Designing a minibinder against the CRISPR system Cms protein Csm2

Target, Csm2 from Bryobacterales: MSAPISQGRTGAQGPPNAGPGKSPLPEVKYHDNNGKLRPELLDEEAMQVGKALADAGLESAQLRRFYGDVLSLRRRFEIRSAGMEPDKQESVFADILPEFRMLRAKAFYANKRSEKILPAVMKDFIQRHVNAVKNAKDFLAFCRHFEAVVAYHYAFAKK

Starting binder and first template: MTKKELLKKKSHLLKELKNAKNKEELISLVDSFIDEVESNKFFYDGDGFFFDDDDDDEFFYDEIYEDILELVKEKIKREKQ

Here is the predicted structure of the unmutated complex.
């Protein structure tokens, strides 16, 4: 075990992620300091999330249910914002934001109802992104990230 | 809703979109379609939300919406010309 903050797997290092404490989930950050989408978000961070969800026993059907809800919101955003200048698209996102934030309530309810069906790590994944997404740009980045997470989860999940 | 029913509704929507006169009509038609499709995806088992069904068809839904979005974008682009 290396010094201080790193908690990588001793003796068997997976993808590096110096996330806080005991959480298997990476910190949420969509864009670099120049406002560009971080490549790590779509690759090693999505892989880390996908594996954490699979290891917790989350089945593909349950993950895809939440992903389907996110895709539905993206479709509404894309249709309503079509043809708009970028600065006007934020008012469209503001209109869907309440429904987006409802995903947190859905995750908390499902987790309370059955930890087996919706593990706490999945609830935490949803909560972190509902907390982090502030605008349309963040929302679209989250959609890309979630797509990659679904793909990696499929690769690691037993069912 | 069966895949056959969804394809029939998609076909009807595409015809309506082609005849739509402005962006507001396009949005209203697609919003109504999304609402109808999403209301048929929900179900309850007596304890509230239920997440264990039909999600394996998301790629089928993606194909449906890809065609719809393409037509909407084409109509908006042509209207600006």
């Amino acid at each position: 075990m290396s010094a201080p903050i790193s908690q990588g797997r001793t003796g068997a290092q997976g993808p590096p992620n110096a996330g806080p404490g005991k959480s298997p989930l990476p910190e949420v950050k969509y864009h670099d300091n120049n406002g560009k989408l971080r490549p790590e978000l779509l690759d090693e961070e999505a892989m880390q999330v996908g594996k954490a969800l699979a290891d917790a026993g989350l089945e593909s059907a349950q993950l895809r249910r939440f992903y389907g809800d996110v895709l539905s919101l993206r479709r509404r955003f894309e249709i309503r914002s079509a043809g708009m200048e970028p600065d006007k698209q934020e008012s469209v996102f503001a209109d869907i934001l309440p429904e987006f934030r409802m995903l947190r309530a859905k995750a908390f309810y499902a987790n309370k109802r059955s930890e087996k069906i919706l593990p706490a790590v999945m609830k935490d994944f949803i909560q972190r992104h509902v907390n982090a997404v502030k605008n349309a740009k963040d929302f679209l980045a989250f959609c890309r990230h979630f797509e990659a997470v679904v793909a990696y989860h499929y690769a690691f999940a037993k069912k | 809703m069966t895949k056959k029913e969804l394809l029939k509704k998609k076909s009807h929507l595409l015809k309506e979109l082609k005849n739509a006169k402005n962006k507001e009509e396009l949005i209203s038609l697609v919003d109504s379609f999304i609402d109808e499709v999403e209301s048929n995806k929900f179900f309850y088992d007596g304890d509230g939300f239920f997440f264990d069904d039909d999600d394996d068809d998301e790629f089928f839904y993606d194909e449906i919406y890809e065609d719809i979005l393409e037509l909407v974008k084409e109509k908006i682009k042509r209207e600006k010309q």

Every structure and binding outcome here is a computer prediction, not a measurement.

Design 1. Problem: On binder helix 2, D31 forms a salt bridge with target R80, while Y65 on helix 3 rests against target R75. What do D31W and Y65K do together? Solution: They are predicted to destabilize the complex, and the template stays. No reliable pose emerges. Removing an acid and adding a lysine probably suits these arginines poorly, though neither change is tested alone.

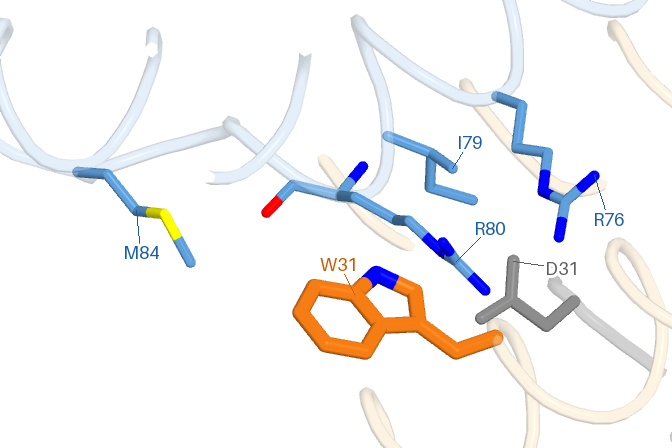
D31W near target R76, I79, R80 and M84, with the old side chain gray, the new one orange and target residues blue. In every panel, a dashed line is a polar contact in that particular model; the text counts only contacts that most of the models share.

Design 2. Problem: F49 on binder strand 2 lies against target K106 and Y109, and loop residue D55 grazes target A61 and R64. What follows from F49G with D55E? Solution: The pair is predicted to be neutral and is not kept. The binder shifts, G49 has no lasting contact, and E55 grazes target R64. The aromatic ring seems dispensable in this template.

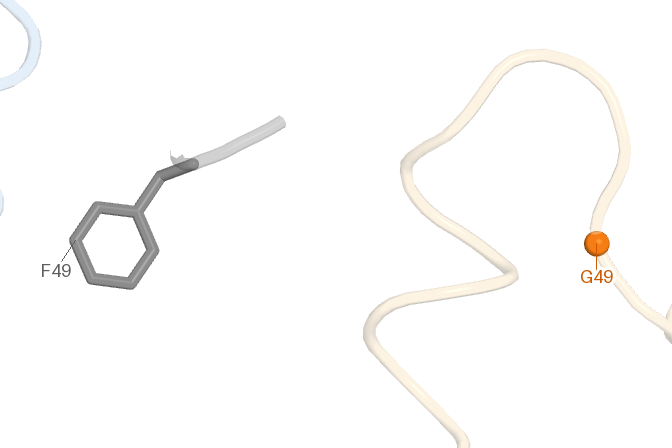
F49G, with the old binder overlaid on the new pose and no target residue near enough to draw.

Design 3. Problem: K80 on binder helix 3 touches target loop residue G83 and hydrogen-bonds to its backbone. How does K80R fare? Solution: It is predicted to be tolerated, and the template stands. In a shifted pose, the arginine finds no steady partner, while binder E38 settles against target S72, perhaps compensating.

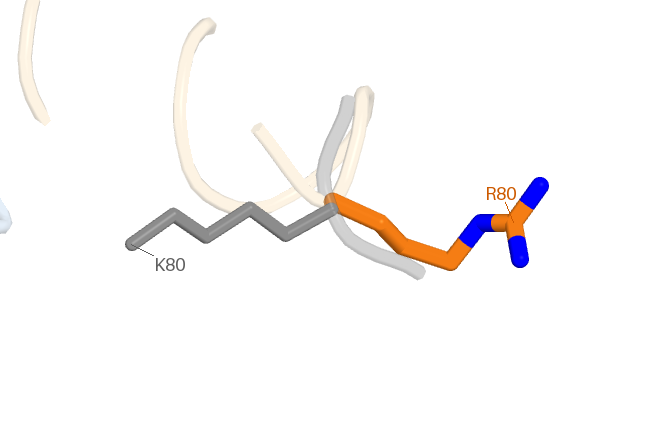
K80R, with the old binder overlaid on the new pose and no target residue within drawing range.

Design 4. Problem: Binder loop residue D45 has no steady target contact, and F51 on strand 2 leans on target R65. What about D45E with F51W? Solution: Predicted binding is about the same, so neither is retained. The longer E45 packs against target R65 in a salt bridge, while W51 only brushes target A61, Q62 and R65. These effects may cancel.

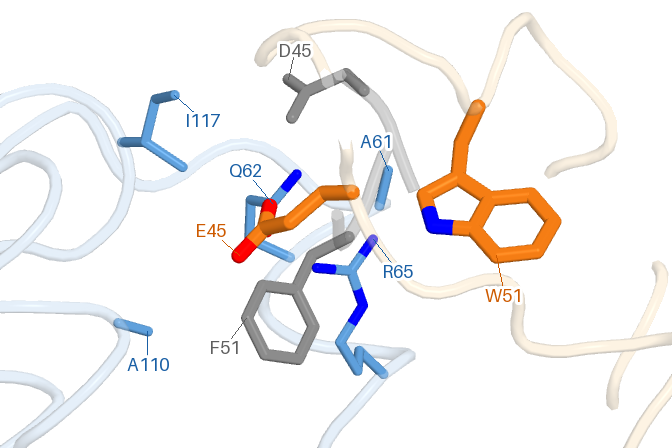
F51W and D45E with target A61, Q62, R65, A110 and I117, the old binder overlaid on the new pose.

Design 5. Problem: E38 on binder helix 2 sits near target D69, another negative charge. What does shortening it through E38D do? Solution: The change is predicted to be neutral and is set aside. The pose moves, D38 hydrogen-bonds to target S72, and binder E58 pairs with target R64. Either acid apparently fits here.

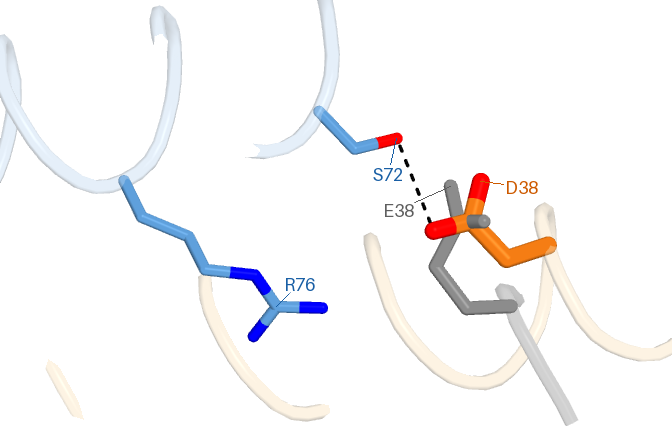
E38D beside target S72 and R76.

Design 6. Problem: Binder F49 contacts target K106 and Y109, and D62 on helix 3 forms a salt bridge with target R75. What comes of F49Y with D62Q? Solution: They are predicted to be tolerated, without replacing the template. Y49 lies against target K106 and A110, and Q62 skims target R74 and R75. A new salt bridge from binder D31 to target R76 may offset the lost one.

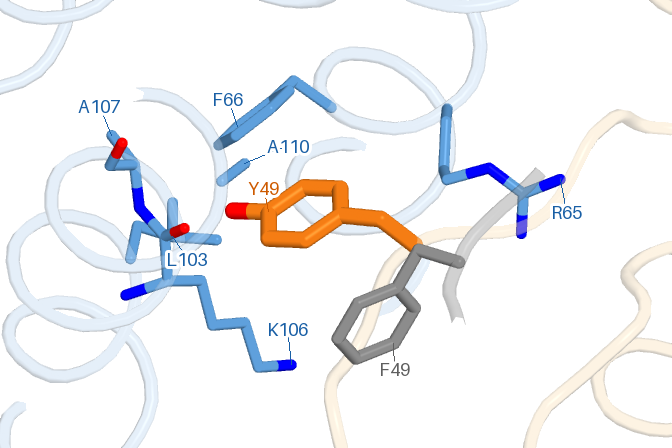
F49Y among target residues including R65, K106 and A110, the old binder overlaid on the new pose.

Design 7. Problem: F42 on binder strand 1 lightly touches target R65 and K106. What does adding a hydroxyl through F42Y do? Solution: There is no predicted gain or loss, and F42 stays. Y42 brushes target R65 and D69, while binder V72 loses its packing against target I79. The ring is probably too loosely engaged for the hydroxyl to matter.

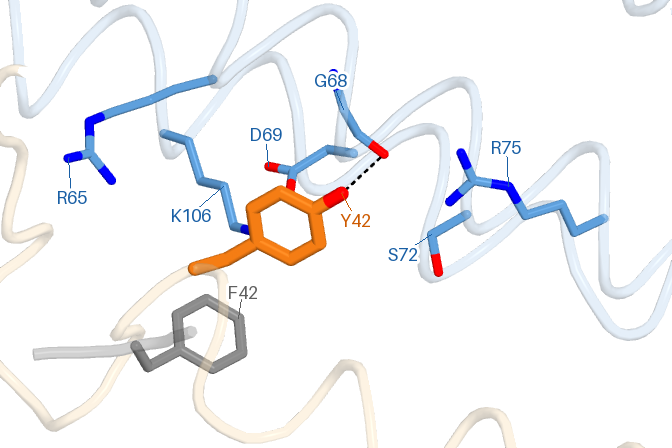
F42Y with target residues including R65, D69 and K106.

Design 8. Problem: Binder D31 pairs its charge with target R80. What happens when D31E lengthens the side chain? Solution: The change is predicted to be beneficial, and this design becomes the template. E31 keeps the same salt bridge. Its extra reach may allow better geometry, although the contact alone does not explain the gain.

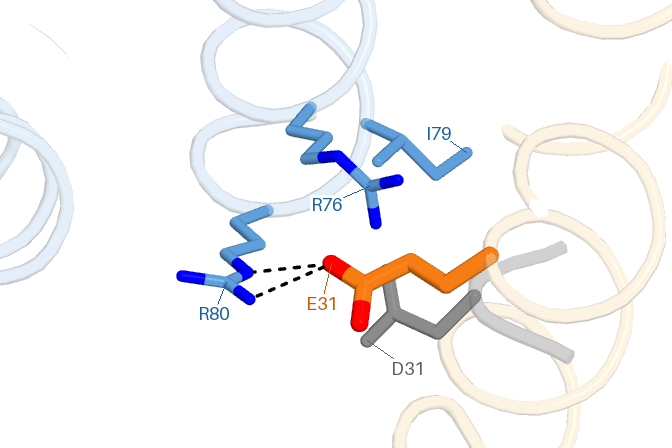
D31E beside target R76, I79 and R80.

Design 9. Problem: Binder E31 pairs with target R80, and E38 now has a hydrogen bond to target S72 and a salt bridge to target R75. How do E31Y and E38Q fare? Solution: Together they are predicted to be neutral, and both glutamates stay. Y31 rests on target R76 and hydrogen-bonds to its backbone and to target R80, while Q38 hydrogen-bonds to target D69 and S72. These bonds, plus a salt bridge from binder E24 to target R80, may replace the lost charge pairs.

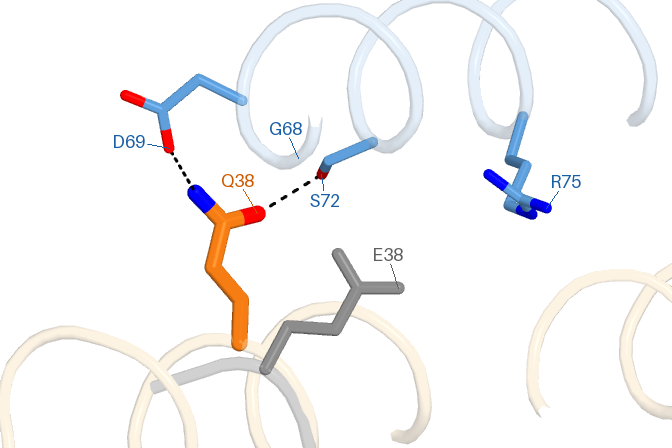
E38Q beside target G68, D69, S72 and R75.

Design 10. Problem: Binder E38 engages target S72 and R75. What is the effect of E38V? Solution: The result is a large predicted loss, and the change is dropped. The pose shifts and V38 hardly reaches target S72, although binder Y65 gains a hydrogen bond to the backbone of target R75. Unlike glutamate, aspartate and glutamine, valine has no polar group and branches close to the backbone, which likely suits this helical site poorly.

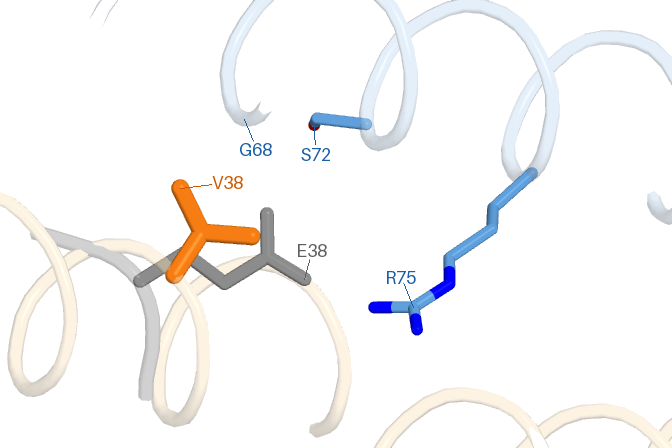
E38V beside target G68, S72 and R75.

Design 11. Problem: K23 on binder helix 2 hydrogen-bonds to the backbone of target R80 and A82, where a helix gives way to a loop. What does K23F do? Solution: It is predicted to be severely damaging, so K23 remains. The binder cannot be placed with confidence. A likely reason is that a phenyl ring cannot donate hydrogen bonds to the carbonyls exposed at a helix end.

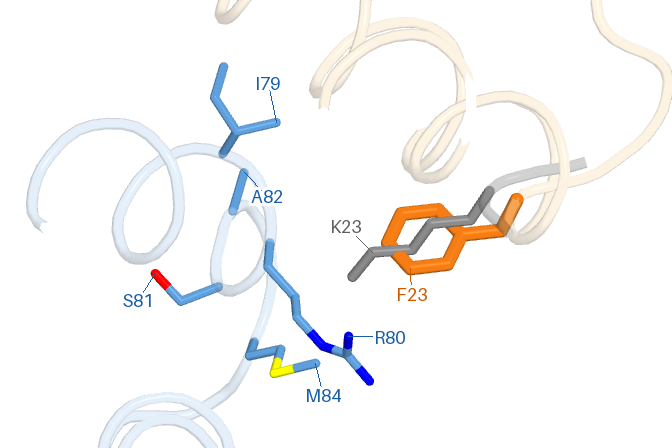
K23F near target I79, R80, S81, A82 and M84.

Design 12. Problem: Binder K23 again starts out bonded to the backbone of target R80 and A82. What about K23R? Solution: It is predicted to be tolerated, leaving the template as it is. Arginine preserves those bonds and also lies against target M84, suggesting that this position needs a long, positively charged hydrogen-bond donor.

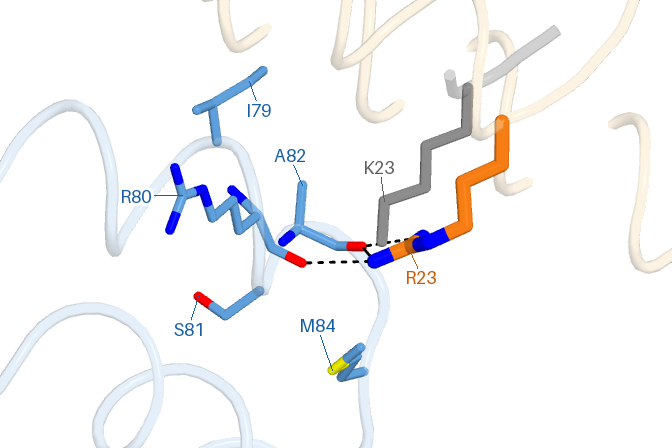
K23R near target I79, R80, S81, A82 and M84.

Design 13. Problem: On binder helix 3, Y65 rests on target R75, and L69 on target E78 and I79. What follows from Y65D with L69Q? Solution: This design is predicted to bind far worse and is discarded. It yields no dependable pose. Polar replacements probably remove the nonpolar surface that covers the target helix, but their separate shares are unknown.

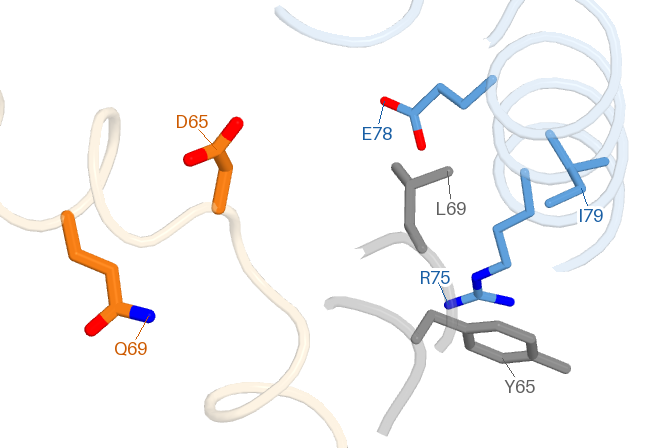
L69Q and Y65D with target R75, E78 and I79, the variant overlaid on the earlier pose.

Design 14. Problem: In the binder's loops, D47 hydrogen-bonds through its backbone to target R113, and D52 has no stable target contact. What do D47E and D52A do? Solution: They are predicted to stabilize the complex, and both enter the template. E47 only grazes target I117, and A52 remains unengaged. As the pose shifts, binder E31 packs against target R76 and binder F42 against target R64 and R65, while binder E38 loses its bond to target S72. The benefit may come from this repositioning, and neither change can be credited alone.

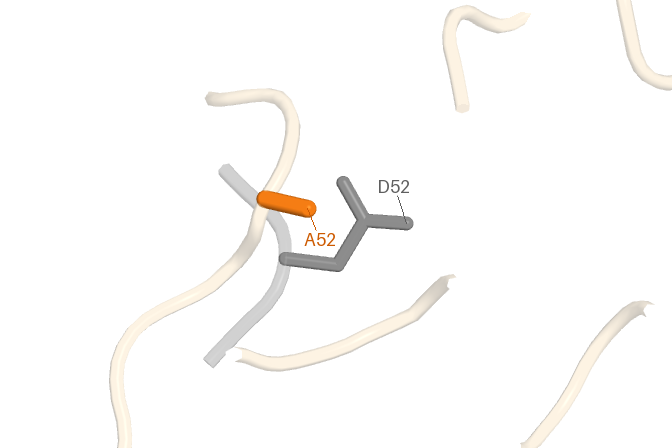
D52A, with no target residue near enough to draw.

Design 15. Problem: F50 on binder strand 2 just brushes target A61. How does F50K fare? Solution: It is predicted to be advantageous and joins the template. K50 touches target A61 just as lightly, but binder F51 now rests on target S60, and binder E58 packs against target R64 in a salt bridge. The effect seems indirect, perhaps because lysine helps this acid-rich stretch of the binder settle differently.

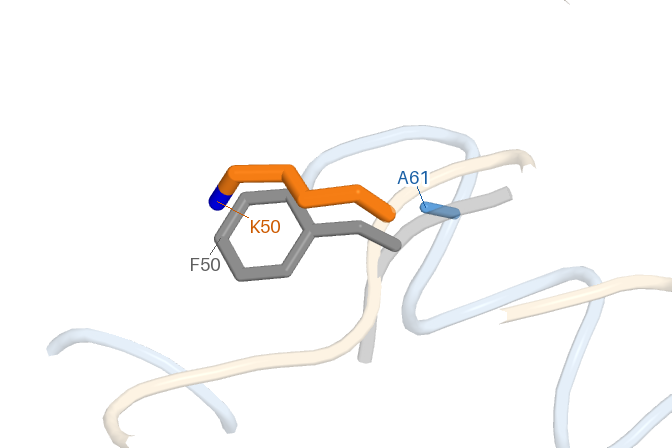
F50K beside target A61.

Design 16. Problem: Binder D62 forms a salt bridge with target R75 but also lies near the negative target E147. What does removing its charge through D62N do? Solution: The change is predicted to be neutral and is not adopted. N62 hydrogen-bonds to target R75, so reduced repulsion may balance reduced attraction.

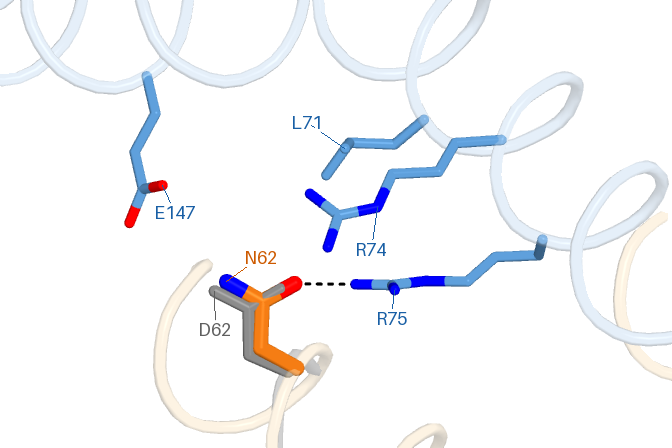
D62N beside target L71, R74, R75 and E147.

The best overall is design 15, which carries D31E, D47E, F50K and D52A. Its interface is confidently modelled, and it is predicted to bind far better than the start.

Final binder: MTKKELLKKKSHLLKELKNAKNKEELISLVESFIDEVESNKFFYDGEGFKFADDDDDEFFYDEIYEDILELVKEKIKREKQ

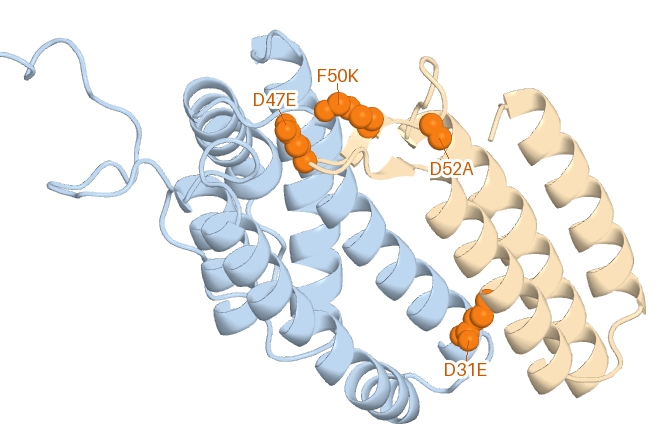
The final complex, with the target pale blue, the binder pale orange and the side chains of D31E, D47E, F50K and D52A as orange spheres.

The predictions favor a binder that meets this target's helical arginines with acids. Binder E31 pairs with target R76 and R80, and glutamate is preferred to aspartate there. Binder D35 also pairs with target R76, and binder D56 and E58 with target R64. The charge at binder position 62 appears optional.

Nonpolar packing accompanies these charges. Binder I27, V30, I34, Y65, L69, V72 and I76 cover the target from S72 to A82, while binder F42, F49 and F51 cover target S60, A61, R64 and R65. Several of these positions are untested, so their roles rest on modelled contacts alone. Peripheral positions also count, with lysine favored over phenylalanine at binder position 50.

The predictions also favor lysine or arginine at binder position 23 and a polar side chain at 38. They argue against phenylalanine at 23, valine at 38, and the combinations D31W with Y65K and Y65D with L69Q, both of which trade the packing tyrosine for a charge.